Design review of a nanobody against a Neisseria phage-associated protein

The starting design is a nanobody that sits against a helical face of a phage-associated protein from Neisseria, engaging it mainly through CDR2 and CDR3. Every structure described here, and every gain, loss or tie, is a computed estimate rather than a measurement.

Target sequence: MTDNINPKHYRQHAHECIEFTQHLNFNLGNAFKYIWRHREKNGREDLEKAMWYLKRQRDDAPKFKRLKYRRYDEMYGDLKDCGFDGDMEDALLAVLSAAYYIRDGEDNFAWATACVKYLLKKMPSETEQEE

Starting nanobody: DVQLVESGGGLVQAGGSLRLSCAASGFTFSDYPMYWGRQAPGKGREWVSGIIRNGDVTAYASSVKGRFTISRDNAKNTLYLQMNNLKPEDTALYYCARGRRPNEFTVNGDIYHWGQGTQVTVSS

Co-folded model of the target and the binder:
Amino acid sequence: MTDNINPKHYRQHAHECIEFTQHLNFNLGNAFKYIWRHREKNGREDLEKAMWYLKRQRDDAPKFKRLKYRRYDEMYGDLKDCGFDGDMEDALLAVLSAAYYIRDGEDNFAWATACVKYLLKKMPSETEQEE
Amino acid sequence: DVQLVESGGGLVQAGGSLRLSCAASGFTFSDYPMYWGRQAPGKGREWVSGIIRNGDVTAYASSVKGRFTISRDNAKNTLYLQMNNLKPEDTALYYCARGRRPNEFTVNGDIYHWGQGTQVTVSS
Repeated sequence: MTDNINPKHYRQHAHECIEFTQHLNFNLGNAFKYIWRHREKNGREDLEKAMWYLKRQRDDAPKFKRLKYRRYDEMYGDLKDCGFDGDMEDALLAVLSAAYYIRDGEDNFAWATACVKYLLKKMPSETEQEE
Repeated sequence: DVQLVESGGGLVQAGGSLRLSCAASGFTFSDYPMYWGRQAPGKGREWVSGIIRNGDVTAYASSVKGRFTISRDNAKNTLYLQMNNLKPEDTALYYCARGRRPNEFTVNGDIYHWGQGTQVTVSS
């Protein structure tokens, strides 16, 4: 029926994903989660979902409470302790930066989108896997 | 000490091209995202372009997208900006910048270190 009691690979890192996402708005929290888990769960599909949430945040521009500096600074350190490789750190930190930095006239989410696209580019497609 | 030294600026006619360089020293260049910014007379600083540590992801301000190309050579500790189809509106002091911490994307307000800049002047 369900396997919702103990998610696969929980506590593989020094911090849990929820320690970050609980401080983000709905769209950025989901984007962060899908990036975080994609190698352990649904791969390419999860990265595509992350990109969808980033696009919605940018396009719909819902009001949200940005992270305060102290919270953002703690999250930077906590993420560095998690042992992700640099490409994962780039993508996850880009989402946190987008949640912290607010700028008129700039696409604050462009970095996060670009990092997710890079992760997608490095993944084999289902078509390439058949070859 | 962190040092960023820009070069390659000059006077160019509209429609022309310039290639800017930024020589970096005093830190592990390949650990940091890098940026180009510019400041026109009487205006605040404007973010122009950025590039991640390994060079594979880039971003551009909408005003330069399609005309400017950022790149880096980590073996030479050098950042580049190729500027094509230059317009008088591109006239500014151009400077490179480093982010505050490894892997950390920094926008306009939290840039850790700036070069002295190189002047680009585009005449009609």

Numbering runs sequentially along each chain and follows no antibody scheme. Binder Tyr35, Ile52, Ala59 and Phe105 gather around target Trp111, while binder Asp56 and Val57 meet target Tyr118. Binder Arg53 and Arg101 form salt bridges with target Asp90 and Asp73, respectively, and CDR3 reaches target Tyr69, Tyr72, Tyr76 and Tyr101. Each mutant is compared with its parent, the best design so far.

Gly99Asp changes a CDR3 residue with no consistent target contact. The mutant ranks lower. The aspartate finds no steady partner either, and binder Phe105 loses touch with target Asp90, suggesting that the loop is disturbed in this pose.

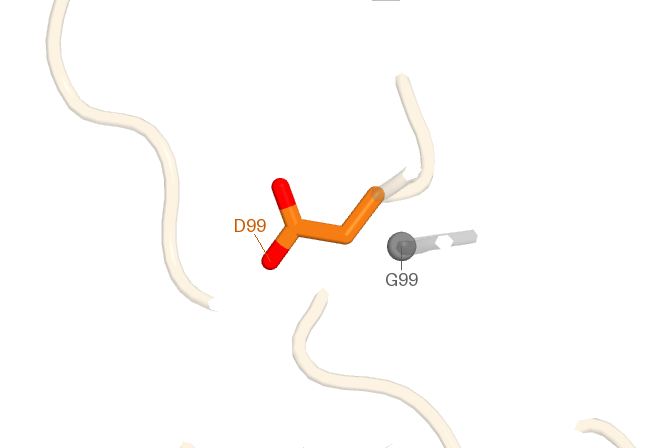
Gly99Asp, with the old side chain gray and the new one orange; target residues, otherwise blue, are too distant to appear. These views use one predicted model apiece and draw its polar contacts as dashes; the text counts only contacts that most of the models share.

Glu104Ile removes a CDR3 glutamate that lies against target Tyr72 and hydrogen-bonds to it. The replacement is predicted to impair binding severely. No reliable pose emerges, so the loss of that bond is only a possible cause.

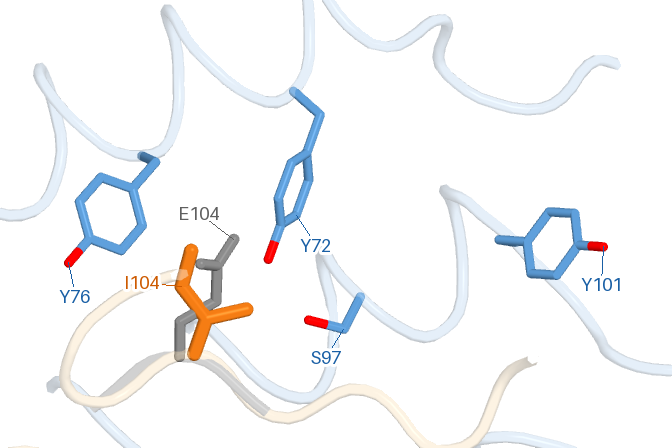
Glu104Ile beside target Tyr72, Tyr76, Ser97 and Tyr101.

In CDR2, Ile52Ala shortens a side chain touching target Trp111, and Asp56Arg replaces a hydrogen-bond partner of target Tyr118. The ranking is about level, and the parent stays. Both new residues touch the same rings, although the hydrogen bond disappears. Added contacts, including binder Val57 with target Trp111, may compensate.

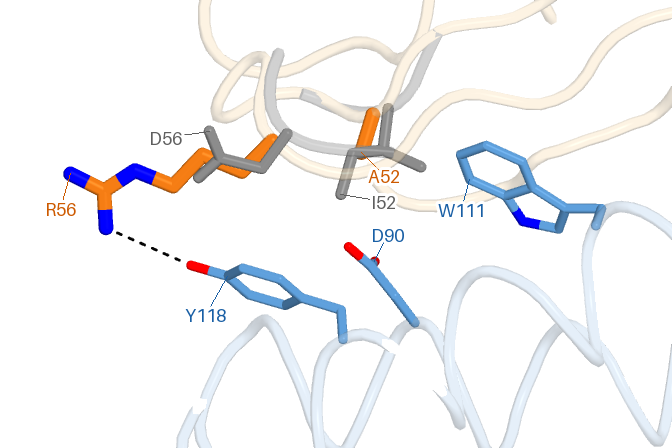
Ile52Ala and Asp56Arg with target Asp90, Trp111 and Tyr118.

Glu104Met puts a flexible, nonpolar side chain in place of the glutamate bonded to target Tyr72. This mutant is inferior by the score and cannot be placed with confidence. Methionine costs less than isoleucine, but together they suggest that this pose prefers a polar group here.

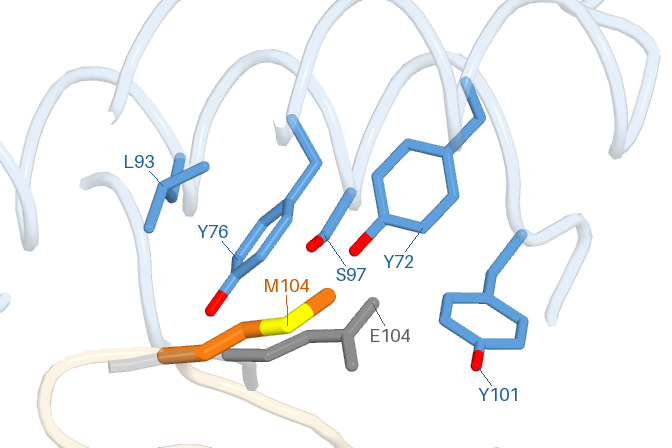
Glu104Met among target Tyr72, Tyr76, Leu93, Ser97 and Tyr101.

Pro102Ile and Phe105Met come together in CDR3. The proline's backbone hydrogen-bonds to target Tyr76, while the phenylalanine contacts target Asp90, Ala94 and Trp111 and bonds through its backbone to target Ser97. The pair is predicted to destabilize the complex. The resulting pose is uncertain, and neither replacement can be singled out.

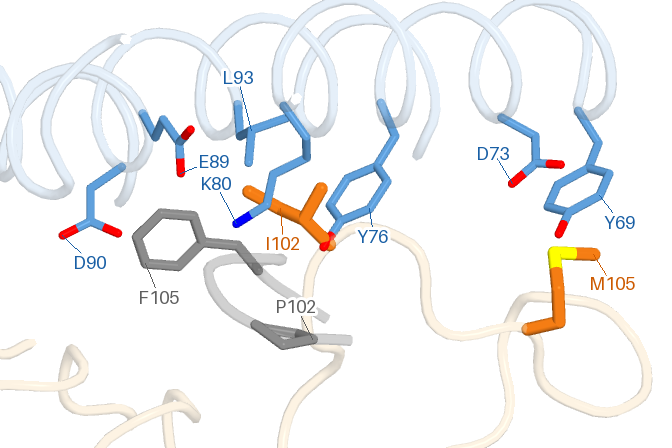
Pro102Ile and Phe105Met overlaid on the parent's pose, near target Asp73, Tyr76, Asp90 and Leu93.

Asn108Trp enlarges a CDR3 residue that only grazes target Arg103. Predicted binding is essentially unchanged, so the parent is kept. The tryptophan lies against target Arg103 and Glu106 and hydrogen-bonds to the latter, yet the extra contact brings no clear benefit.

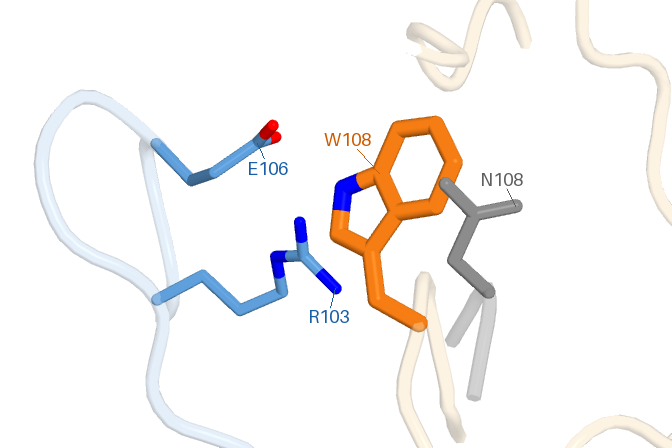
Asn108Trp beside target Arg103 and Glu106.

Phe105Pro replaces the aromatic residue that meets target Asp90, Ala94 and Trp111 and makes a backbone bond to target Ser97. The mutant ranks far higher and becomes the parent. The proline has no lasting target contact, but the nanobody shifts. Binder Ile52 and Asn54 now reach target Tyr118, and binder Arg53 meets target Gly86. Binder Arg101 gives up target Asp73 and Tyr76, and binder Pro102 loses its backbone bond. Proline restricts the backbone, so it may favor a loop shape that seats the rest of the interface better.

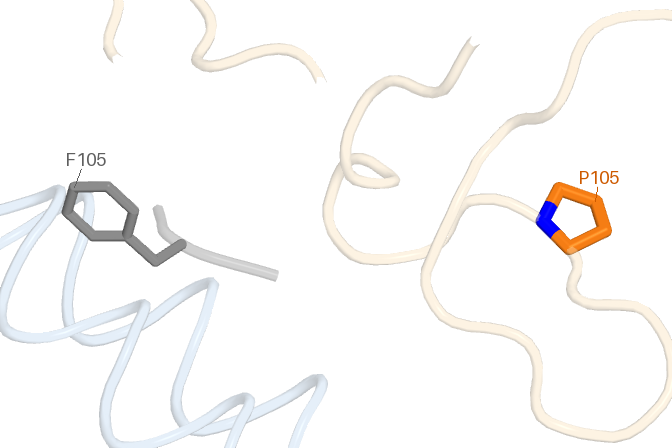
Phe105Pro, with the earlier binder overlaid on the mutant's pose and no target residue near enough to draw.

Arg53Pro removes a CDR2 arginine that touches target Gly86 and forms salt bridges with target Glu89 and Asp90, while Thr106Tyr enlarges a CDR3 neighbor of target Tyr69. A large destabilization of the complex is predicted, with no dependable pose. Losing the salt bridges is a plausible cause, though either replacement could contribute.

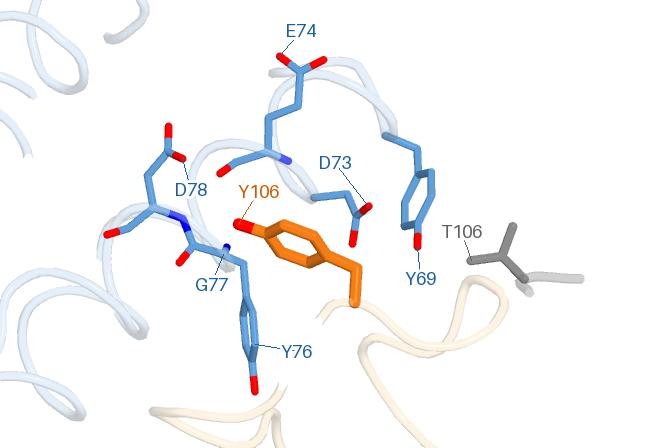
Thr106Tyr overlaid on the parent's pose, near target Tyr69, Asp73, Tyr76 and Gly77.

Ala59Pro alters a CDR2 contact with target Trp111, and Tyr112Leu a CDR3 contact with target Tyr101. By the score, the mutant is inferior. The proline keeps its partner and adds target Ala114, but the leucine makes no steady contact. The missing aromatic contact or backbone strain from proline could account for this.

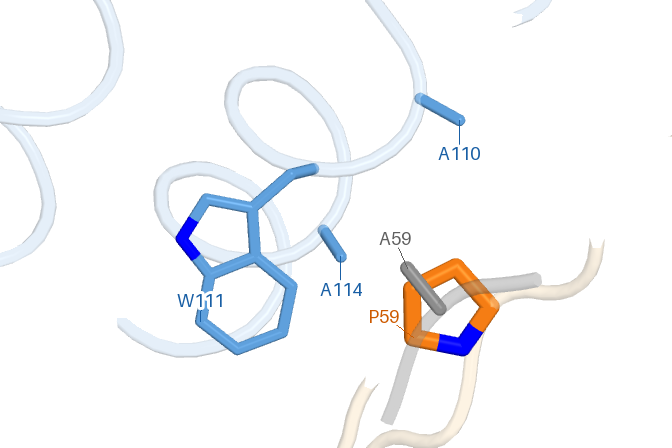
Ala59Pro with target Ala110, Trp111 and Ala114.

Gly50Met adds a side chain where CDR2 just brushes target Trp111, and Asn103Tyr changes a CDR3 residue whose backbone bonds to target Asp73. Together they rank far lower. The pose moves, with the methionine against target Trp111 and the tyrosine against target Gly86 and Glu89. Binder Tyr35 loses target Trp111 and binder Ile111 loses target Tyr72, suggesting that the added bulk displaces useful contacts.

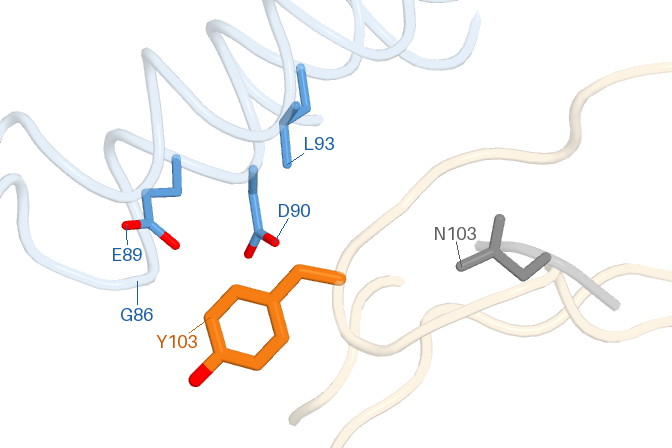
Asn103Tyr, with the parent overlaid on the mutant's pose, near target Gly86, Glu89, Asp90 and Leu93.

Gly50Ala adds only a methyl group at that glancing contact with target Trp111. It is predicted to impair binding greatly. The alanine rests against the ring, and no lost contact explains the drop. The tryptophan may need the space that glycine leaves, or the binder's backbone may need glycine's flexibility.

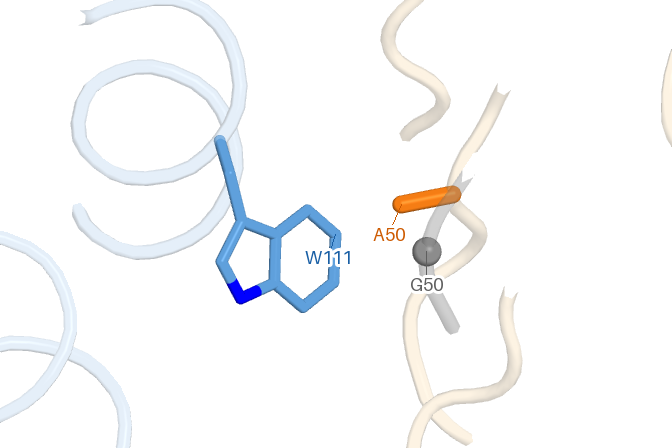
Gly50Ala beside target Trp111.

Asn54Val replaces a CDR2 hydrogen-bond partner of target Tyr118, and Pro102Met replaces the CDR3 proline resting on target Tyr76 and Gly77. The mutant is markedly inferior by the score. Methionine keeps those contacts, whereas valine hardly reaches its tyrosine. The lost bond, a looser loop or both may be responsible.

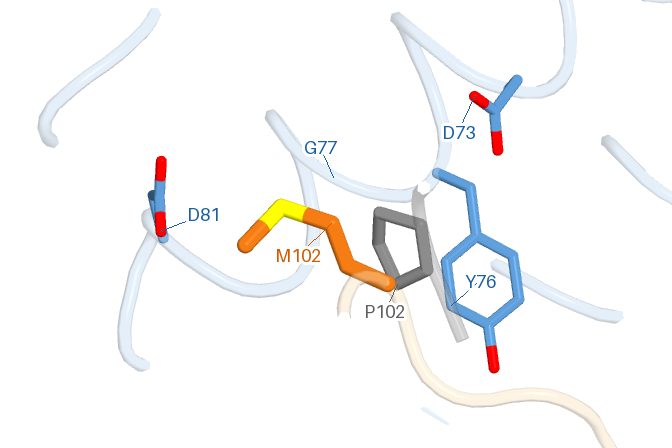
Pro102Met with target Asp73, Tyr76, Gly77 and Asp81.

Ile52Ala trims the side chain now touching target Trp111 and Tyr118, and Gly99Asp changes a glycine that still lacks a regular partner. The combination is predicted to improve binding and is carried forward. The alanine only skims target Trp111, while the aspartate meets target Leu93. Gly99Asp alone ranks lower in the starting design, so its effect may depend on the shifted pose or on the smaller binder residue 52. Neither replacement can take sole credit.

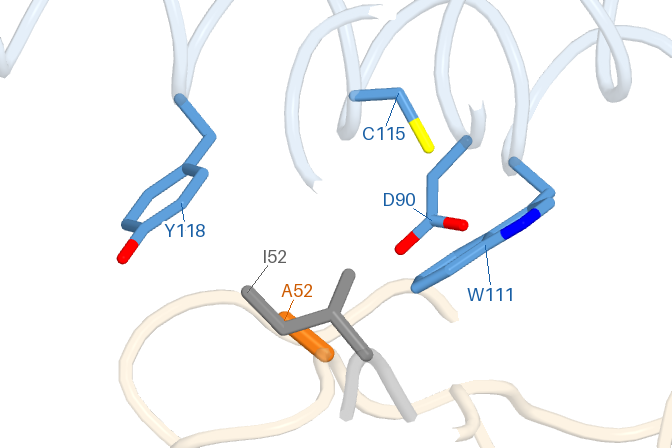
Ile52Ala with target Asp90, Trp111, Cys115 and Tyr118.

Pro102His changes the proline lying on target Tyr76, Gly77 and Lys80. With it, Ile111Val shortens a CDR3 side chain nestled among target Tyr69, Tyr72, Ser97, Tyr100 and Tyr101. This mutant ranks lower. Histidine hydrogen-bonds to target Asp73, but valine no longer reaches target Ser97, and binder Arg53 loses its bridge to target Glu89. The new bonds apparently do not repay the losses.

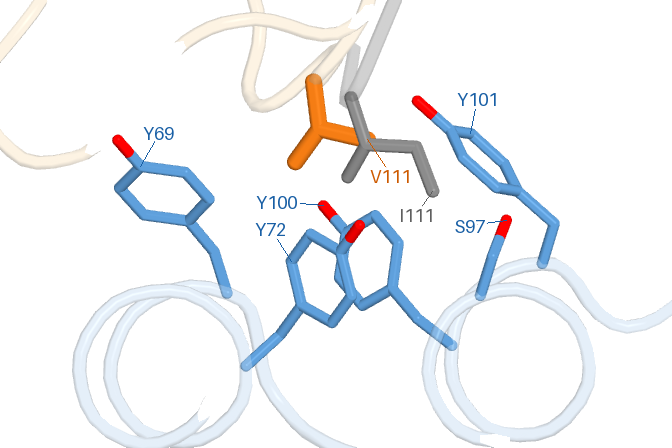
Ile111Val among target Tyr69, Tyr72, Ser97, Tyr100 and Tyr101.

Arg53Tyr puts a neutral ring in place of the arginine that touches target Gly86 and pairs with target Glu89 and Asp90. The replacement is predicted to destabilize the complex strongly. Tyrosine keeps only the glycine contact, and binder Asn54 loses its bond to target Tyr118. This acidic patch probably needs a positive partner.

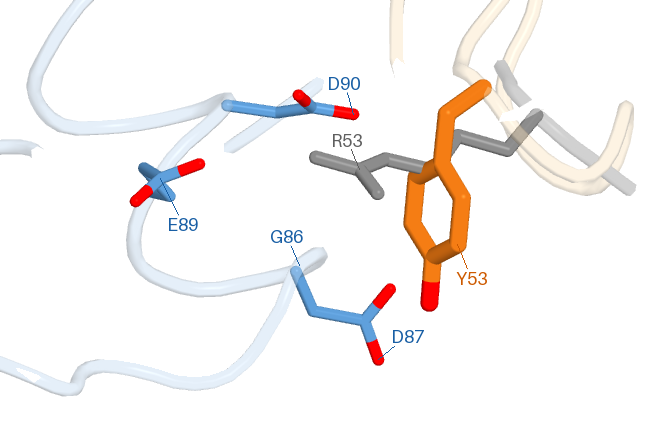
Arg53Tyr beside target Gly86, Asp87, Glu89 and Asp90.

Arg53His exchanges the same salt-bridging arginine for a shorter, mostly uncharged side chain. The result is inferior by the score. Histidine touches target Gly86 and hydrogen-bonds to target Asp90, which may explain why it costs less than tyrosine, but both salt bridges are gone.

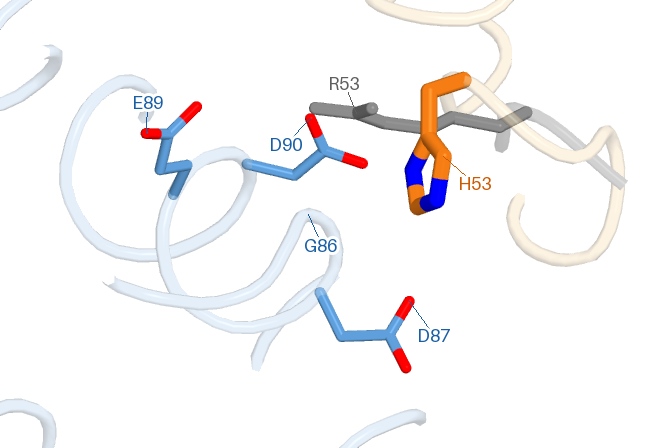
Arg53His beside target Gly86, Asp87, Glu89 and Asp90.

Gly109Leu adds a side chain to a CDR3 residue whose backbone bonds to target Tyr100. The ranking scarcely moves, and the parent is retained. Leucine preserves the bond and adds contact with target Tyr69, so there seems to be room here but little to gain.

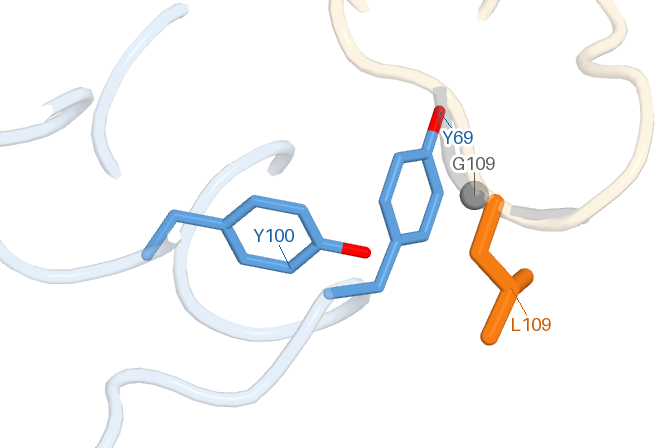
Gly109Leu with target Tyr69 and Tyr100.

Gly50Ile changes the glycine at the edge of target Trp111, and Asn103Arg the residue whose backbone bonds to target Asp73. The pair ranks much lower. Arginine keeps that bond and adds a salt bridge to target Asp78. Isoleucine meets target Trp111, but binder Pro33 loses its contact with that ring and binder Tyr35 its hydrogen bond to it. Given the Gly50Ala result, losing the glycine is the likelier cause.

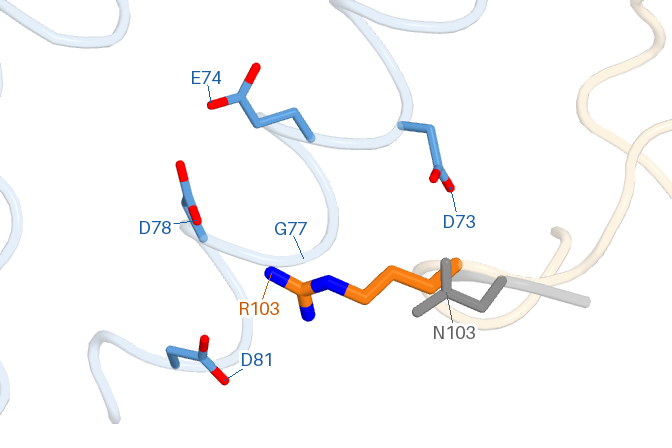
Asn103Arg with target Asp73, Glu74, Gly77, Asp78 and Asp81.

The best design carries Ile52Ala, Gly99Asp and Phe105Pro. It ranks far higher than the start, and its interface is predicted with confidence.

Final nanobody: DVQLVESGGGLVQAGGSLRLSCAASGFTFSDYPMYWGRQAPGKGREWVSGIARNGDVTAYASSVKGRFTISRDNAKNTLYLQMNNLKPEDTALYYCARDRRPNEPTVNGDIYHWGQGTQVTVSS

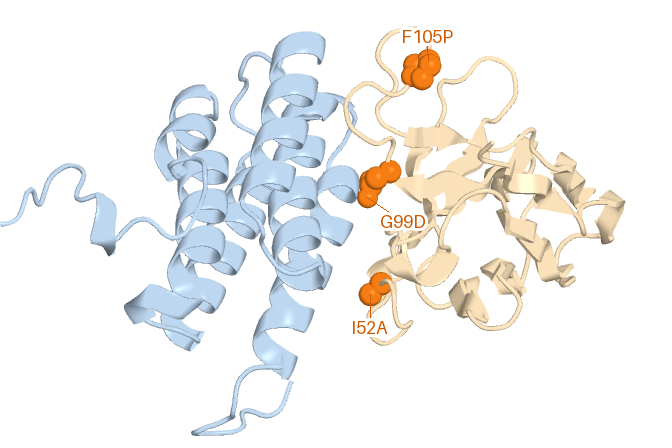
The final complex, with the target pale blue, the binder pale orange, and the side chains from Ile52Ala, Gly99Asp and Phe105Pro as orange spheres.

The predictions favor a binder that surrounds target Trp111 with its own Pro33, Tyr35 and Ala59 while keeping glycine at position 50. They favor arginine at binder position 53 for target Glu89 and Asp90, and probably a hydrogen-bonding side chain at 54 for target Tyr118. In CDR3, the preferred design has proline at 105, apparently for loop shape, and aspartate at 99, which is supported only alongside alanine at 52. Binder Arg100 pairs with target Asp73, while binder Pro102, Ile111 and Tyr112 offer nonpolar and aromatic surfaces to the target's tyrosines, although no mutant isolates their contributions. The predictions argue against adding a side chain at binder position 50, removing the charge at 53, or adding bulk merely to make more contact.